The target is a DUF697 domain-containing protein from Sphingomonas.

Target sequence: MHIKDQQQLARVRAECRRLVTKRSLFSAATGALPGGIAGAASDIVNLRSLLPAVNKKFGLDPTQVDELDEQMKEQVAVTVARIGSGFIGKLITEGMIATVLKQVGVRLATKTAASYVPVIGSGVAAGLSFGMMKLIGNKHVEDCYDVVGEMLAAQASPTAPSGAA

Starting minibinder: SEDEEDEEEDKILNRLAVPFIKLIFIGYKIIYGEEGPTEEELFERFVDFLREFADDDEVELFIEEHNQ

In silico complex, binder last:
């Protein structure tokens, strides 16, 4: 509804990916601080602000989804279930964020030496904060992009939705 | 214009991102560098890993700076 065509969708996607990069740089800067723990707390605060903002820019926050007609609500629900998105159309909680951070953090940390060398480890931790925010944020942007892309396709062919979704 | 501002902002953001990517690469080399690959083999494996989370422009700038 707010996004009317593919050109607007592409612009919103680019704007949101840029926002993710800005927040990833902020998380990296706080992750380089001595003590390390401040970086993790900052990542939760950043994602609590970032993920809802991305939802809103795509027209997919809980209020925006609730305002869709019933056919389009069902389309969104089916697409979200197929993609496996945990954030689209939902009130995003610290618990949801903490769970995703743990999963992504373990995956990235096992491929880097964040804990092996104190000085180099502190720099690698800053890099990990950047990588975690990029992965979580950009994944969510792409999920939103896919959902809205399917909404636009459904509006272009309203009489034969079976097999398209 | 907004398009010109966006392109300039993207250049700045890419430049700011690459130092953090280099820090991740240092950590990657510590873990996997003892397994016997050449540095060039290790670099190629790292680029594959980097594409899981970084934007294409960030990856390309990292590659360009490495090859200097």
């Amino acid at each position: 509804m707010h996004i009317k065509d593919q050109q607007q969708l592409a612009r919103v996607r680019a704007e949101c990916r840029r926002l993710v990069t800005k927040r990833s740089l902020f998380s990296a800067a706080t992750g380089a601080l001595p003590g390390g723990i401040a970086g993790a707390a900052s990542d939760i605060v950043n994602l609590r602000s970032l993920l809802p903002a991305v939802n809103k820019k795509f027209g997919l926050d809980p209020t925006q989804v609730d305002e869709l007609d019933e056919q389009m609500k069902e389309q969104v629900a089916v697409t979200v279930a197929r993609i496996g998105s945990g954030f689209i159309g939902k009130l995003i909680t610290e618990g949801m964020i903490a769970t995703v951070l743990k999963q992504v953090g373990v995956r990235l940390a096992t491929k880097t030496a964040a804990s092996y060398v104190p000085v180099i480890g502190s720099g690698v931790a800053a890099g990990l904060s950047f990588g975690m925010m990029k992965l979580i944020g950009n994944k969510h942007v792409e999920d939103c992009y896919d959902v809205v892309g399917e909404m636009l396709a459904a509006q272009a062919s309203p009489t034969a939705p079976s097999g398209a979704a | 214009s907004e398009d010109e501002e966006d392109e300039e902002e993207d250049k700045i953001l890419n430049r700011l991102a690459v130092p953090f990517i280099k820090l991740i690469f240092i950590g990657y080399k510590i873990i996997y560098g003892e397994e016997g690959p050449t540095e060039e083999e290790l670099f190629e494996r790292f680029v594959d890993f980097l594409r899981e989370f970084a934007d294409d422009d960030e990856v390309e700038l990292f590659i360009e700076e490495h090859n200097q």

Every structure and binding outcome described here comes from computational prediction rather than measurement.

## Candidate 1

Q: The binder's first helix holds D6, salt-bridged to target R18, and L13, resting against target R18, T21 and K22. What does D6->E + L13->Q do?

A: It scores far below the starting design, which remains the template. No reliable binding pose emerges. Since glutamate keeps the charge, losing leucine's hydrophobic packing is the likelier cause, though neither change is tested alone.

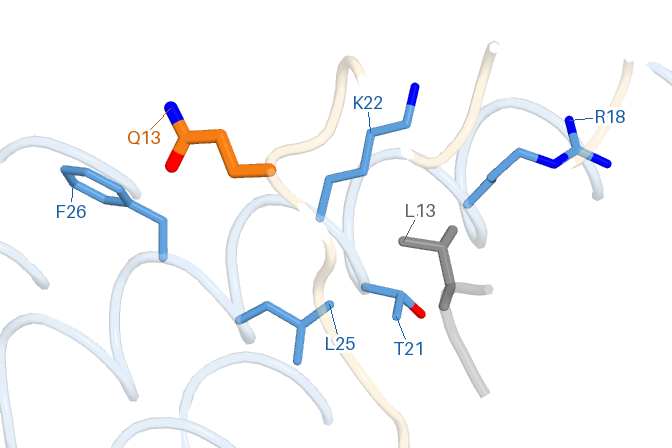
L13->Q overlaid on the template's pose near target R18, T21 and K22, with the old side chain gray, the new orange and target residues blue. The close-ups each come from a single predicted structure, whose polar contacts are dashed; only those that persist from model to model count as bonds in the text.

## Candidate 2

Q: Binder L13 lies against target R18, T21 and K22, while binder Y28, further along the helix, grazes target K111 and T112. How does L13->P + Y28->F fare?

A: The pair is predicted to diminish binding sharply, leaving no dependable pose. Proline probably disrupts the helix, although F28 may contribute.

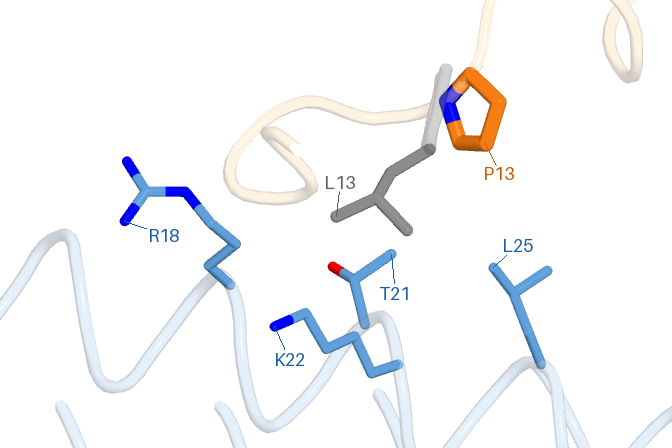
L13->P overlaid on the template's pose beside target R18, T21, K22 and L25.

## Candidate 3

Q: L16, in the binder's first helix, leans on target L25. What follows from L16->I?

A: This candidate scores below the template. I16 still meets L25, so the contacts offer no explanation. Isoleucine's beta-branching may suit the helix less well.

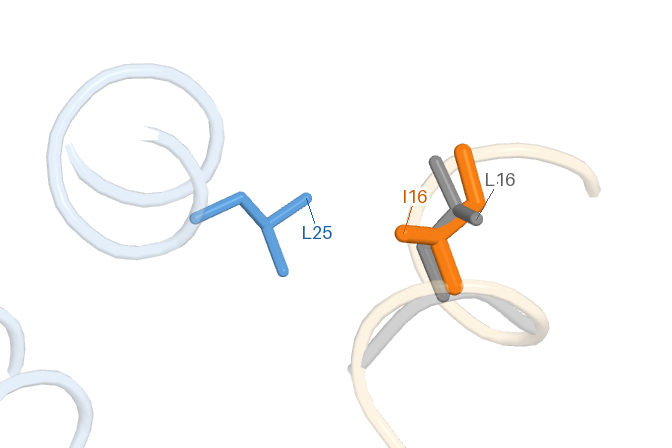
L16->I beside target L25.

## Candidate 4

Q: A54, in a binder loop, only brushes target K134. What is the effect of A54->D?

A: It scores far below the template and cannot be placed confidently. Despite the nearby lysine, another carboxylate among binder E52, D55 and E58 may unsettle the loop.

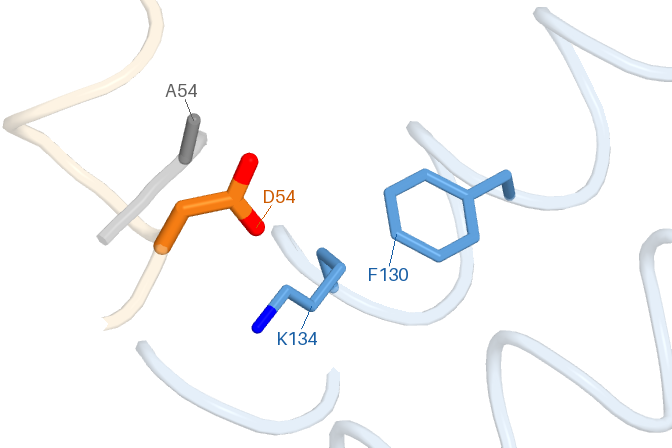
A54->D near target F130 and K134.

## Candidate 5

Q: L23, in the binder's first helix, sits against target G123. How does L23->E compare?

A: The change is predicted to boost binding and enters the template. E23 keeps the G123 contact. Elsewhere, binder Y32 gains a hydrogen bond to the target's T110 backbone and binder F49 meets target T112, while binder I30 and I31 leave target A113 and K111, respectively. Glutamate may suit the exposed polar backbone around a glycine.

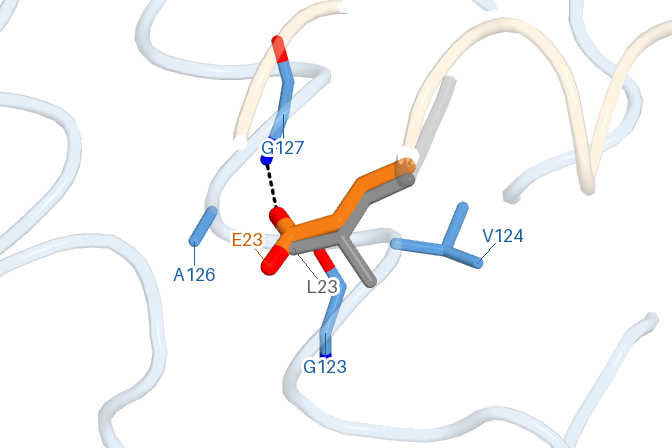
L23->E with target G123, V124, A126 and G127.

## Candidate 6

Q: Binder I24, in the first helix, touches target G127. Binder loop residue F53 lies on target G131 and L135, and its backbone hydrogen-bonds to target N138. What comes of I24->E + F53->H?

A: The result falls far below the template, with no trustworthy pose. Both changes make hydrophobic contacts more polar, and either could be responsible.

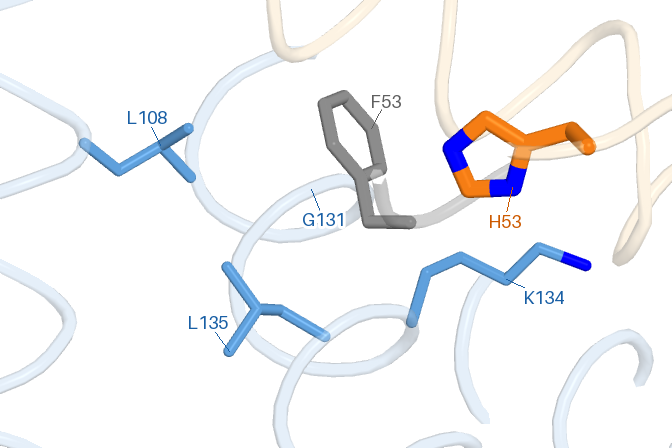
F53->H overlaid on the template's pose among target L108, G131, K134 and L135.

## Candidate 7

Q: F20, in the binder's first helix, nestles among target L25, A28, A126 and F130. What does F20->Y do?

A: It scores above the template and is carried forward. Y20 retains those partners and also reaches target G127, suggesting that the hydroxyl extends the fit while the ring preserves the packing.

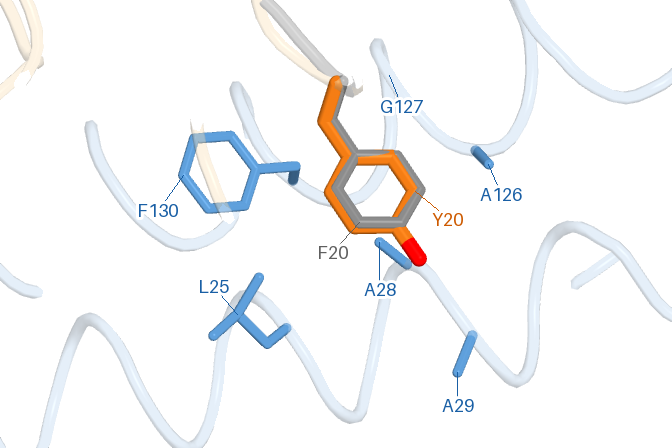
F20->Y among target L25, A28, A126, G127 and F130.

## Candidate 8

Q: Binder D6 pairs with target R18, and binder F53 contacts target G131, K134, L135 and N138. How does D6->M + F53->L fare?

A: Together they are predicted to diminish binding greatly. M6 touches R18 without a salt bridge, and L53 keeps the packing partners but loses the backbone hydrogen bond to N138. Either loss could matter.

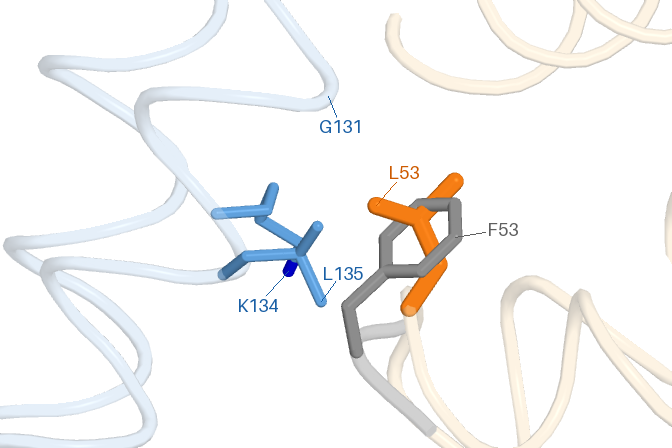
F53->L beside target G131, K134 and L135.

## Candidate 9

Q: In the binder's first helix, E9 forms salt bridges with target R18 and K22, while E23 touches target G123 and now hydrogen-bonds to the target's V124 backbone. What about E9->Q + E23->T?

A: This pair scores far below the template. Q9 touches and hydrogen-bonds to R18 but forms no salt bridges, and T23 bonds to the G123 backbone instead. Binder I31 regains target K111, while binder Y32 loses its bond to target T110. Weaker charge pairing is a plausible cause, but the two effects cannot be separated.

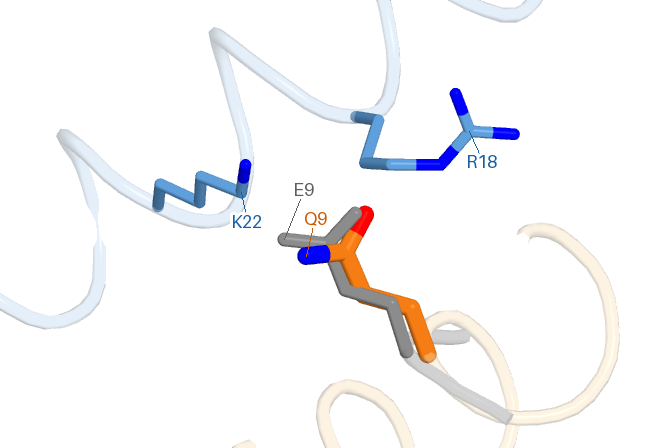
E9->Q with target R18 and K22.

## Candidate 10

Q: In the template carrying E23 and Y20, binder A54 makes only glancing contact with target R17 and K134. What does A54->D do here?

A: A large drop in binding is predicted, again without a reliable pose. The repeat suggests that this acidic loop tolerates aspartate poorly at position 54.

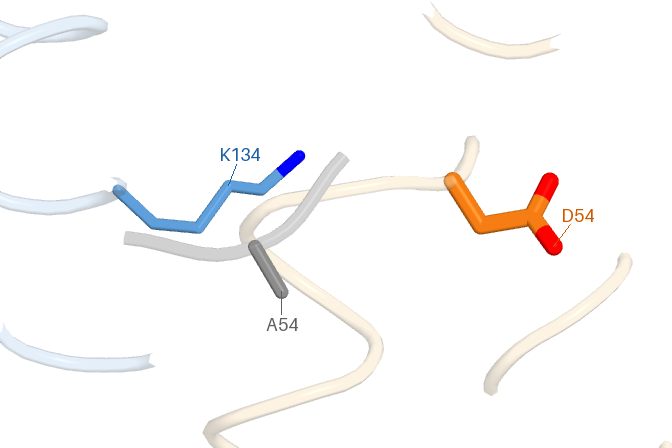
A54->D overlaid on the template's pose near target K134.

## Candidate 11

Q: Binder F53 rests on target G131, K134 and L135, with a backbone hydrogen bond to target N138. How does F53->H fare alone?

A: It scores far below the template, and no convincing complex is modelled. The smaller, more polar histidine ring probably cannot replace phenylalanine on this largely nonpolar patch.

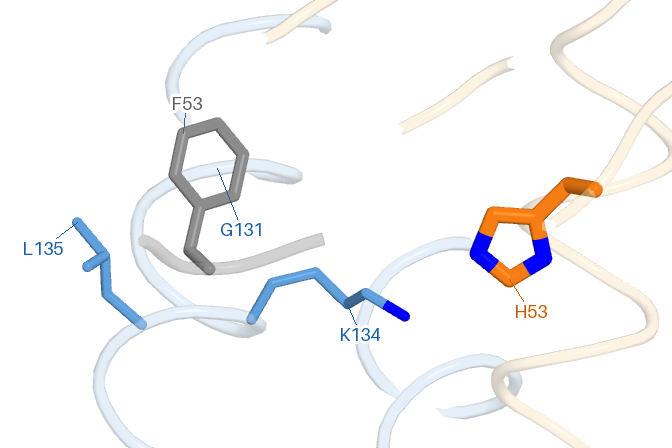
F53->H overlaid on the template's pose beside target G131, K134 and L135.

## Candidate 12

Q: Binder I24 lies against target G127. What does I24->E do by itself?

A: It is predicted to diminish binding severely, leaving the pose uncertain. Glutamate here would probably bury a charge without a partner.

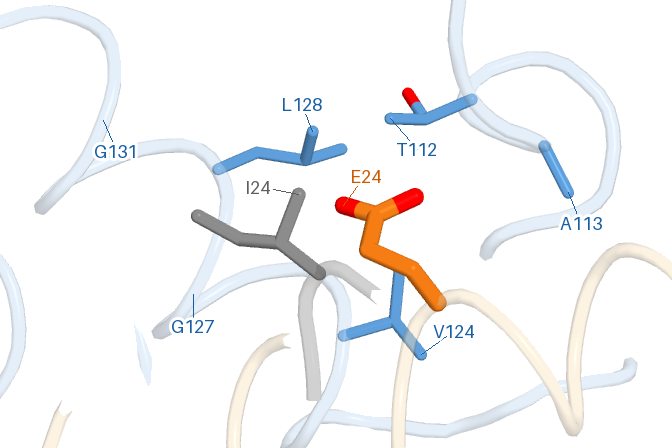
I24->E overlaid on the template's pose near target V124, G127, L128 and G131.

## Candidate 13

Q: Binder E23 touches target G123 and hydrogen-bonds to the target's V124 backbone. What follows from E23->F?

A: The candidate scores far below the template. F23 still touches G123, but its ring cannot make the hydrogen bond, and binder I21 loses target F130. Added bulk apparently cannot replace the polar contact.

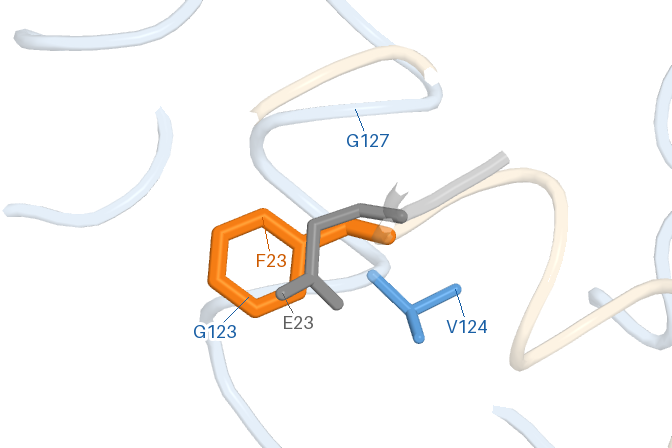
E23->F with target G123, V124 and G127.

## Candidate 14

Q: Binder L16 meets target L25, and binder E23 meets target G123 and V124. How does L16->A + E23->L compare?

A: Predicted binding diminishes steeply. A16 and L23 still touch L25 and G123, respectively, but the V124 bond disappears. Binder I21 and I31 lose target F130 and Y116, and binder Y32 loses its bond to target T110. Restoring leucine, the poorer option in candidate 5, probably contributes; alanine's share is unknown.

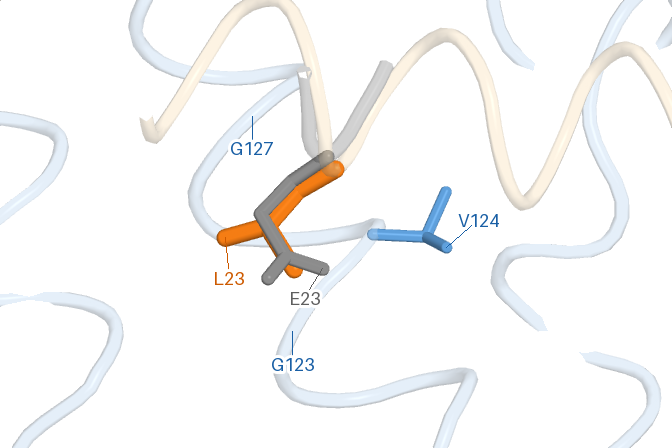
E23->L with target G123, V124 and G127.

## Candidate 15

Q: Binder E23 lies on target G123 and bonds to the backbone of target V124. What is the effect of E23->M?

A: It scores far below the template. M23 keeps only G123, binder I31 loses target Y116, and binder Y32 loses its bond to target T110. Methionine is similarly long and flexible, so the missing carboxylate is the likely cause.

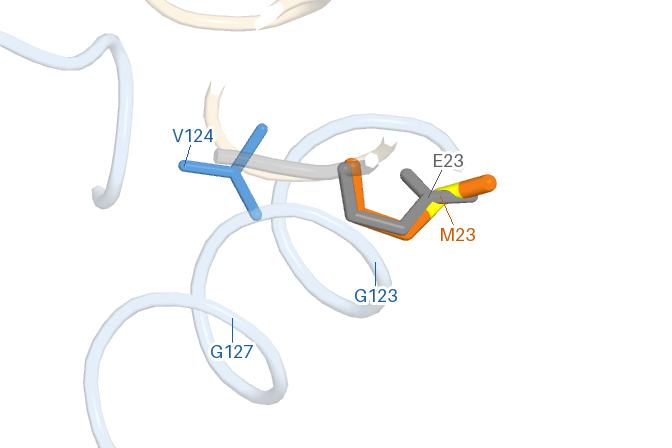
E23->M with target G123, V124 and G127.

## Candidate 16

Q: Binder Y28 skims target K111 and T112, while E58, in the binder's third helix, forms a salt bridge with target K134. What does Y28->W + E58->Q do?

A: The pair is predicted to boost binding, and both changes are kept. W28 hydrogen-bonds to the target's L108 backbone and rests on target T110, while Q58 hydrogen-bonds to target T21 and K134. Binder I31 trades target T112 for K111, binder F49 gains target R107, and binder Y32 loses target K111 and its T110 bond. The indole and the amide both offer hydrogen-bond donors that may improve the fit, but neither can be credited alone.

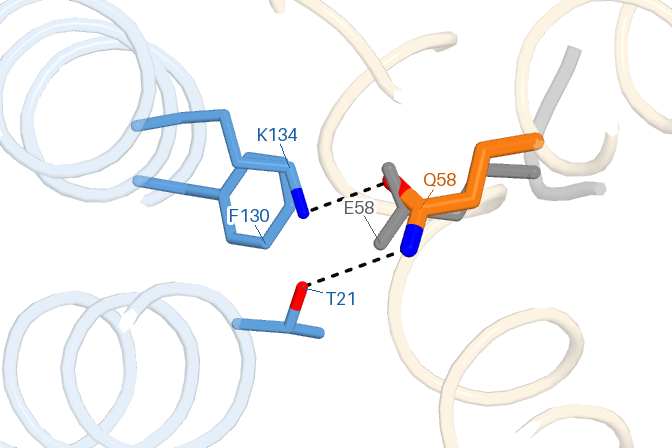
E58->Q with target T21, F130 and K134.

## The final design

The best design is candidate 16, which carries F20->Y + L23->E + Y28->W + E58->Q and scores far above the start, with a confidently predicted interface.

Final sequence: SEDEEDEEEDKILNRLAVPYIKEIFIGWKIIYGEEGPTEEELFERFVDFLREFADDDQVELFIEEHNQ

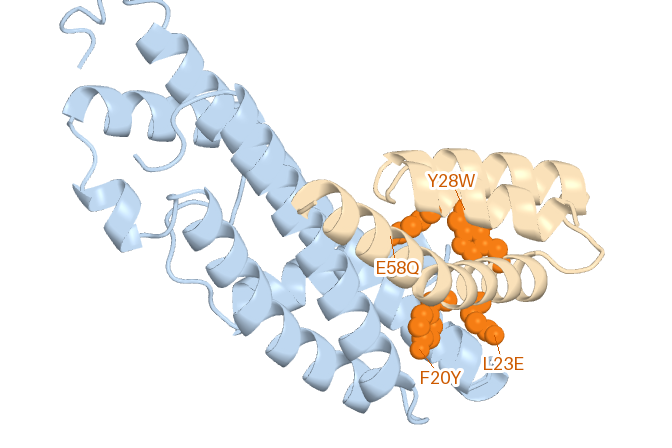
The final complex, with the target pale blue, the binder pale orange and side chains that differ from the start as orange spheres.

## What this target wants

The predictions favor a hydrophobic center: tyrosine at binder position 20 among target L25, A28 and F130, isoleucine at 24 over target G127, and phenylalanine at 53 against target L135. Leucine is preferred to isoleucine at binder position 16.

Around this center, they favor polar partners. Binder E23 reaches the target's V124 backbone, and binder W28 and Q58, supported only as a pair, add hydrogen bonds. The best model also keeps binder D6, E9, D10 and L13 at the target's R18 and K22 patch, binder E52 at target R107, and binder D55 at target R17 and K134, though none is tested singly.

In the binder, the predictions argue against glutamate at 24, histidine at 53, aspartate at 54 and hydrophobic residues at 23. On evidence from paired changes only, they also disfavor proline or glutamine at 13 and removing the charge at 6 or 9.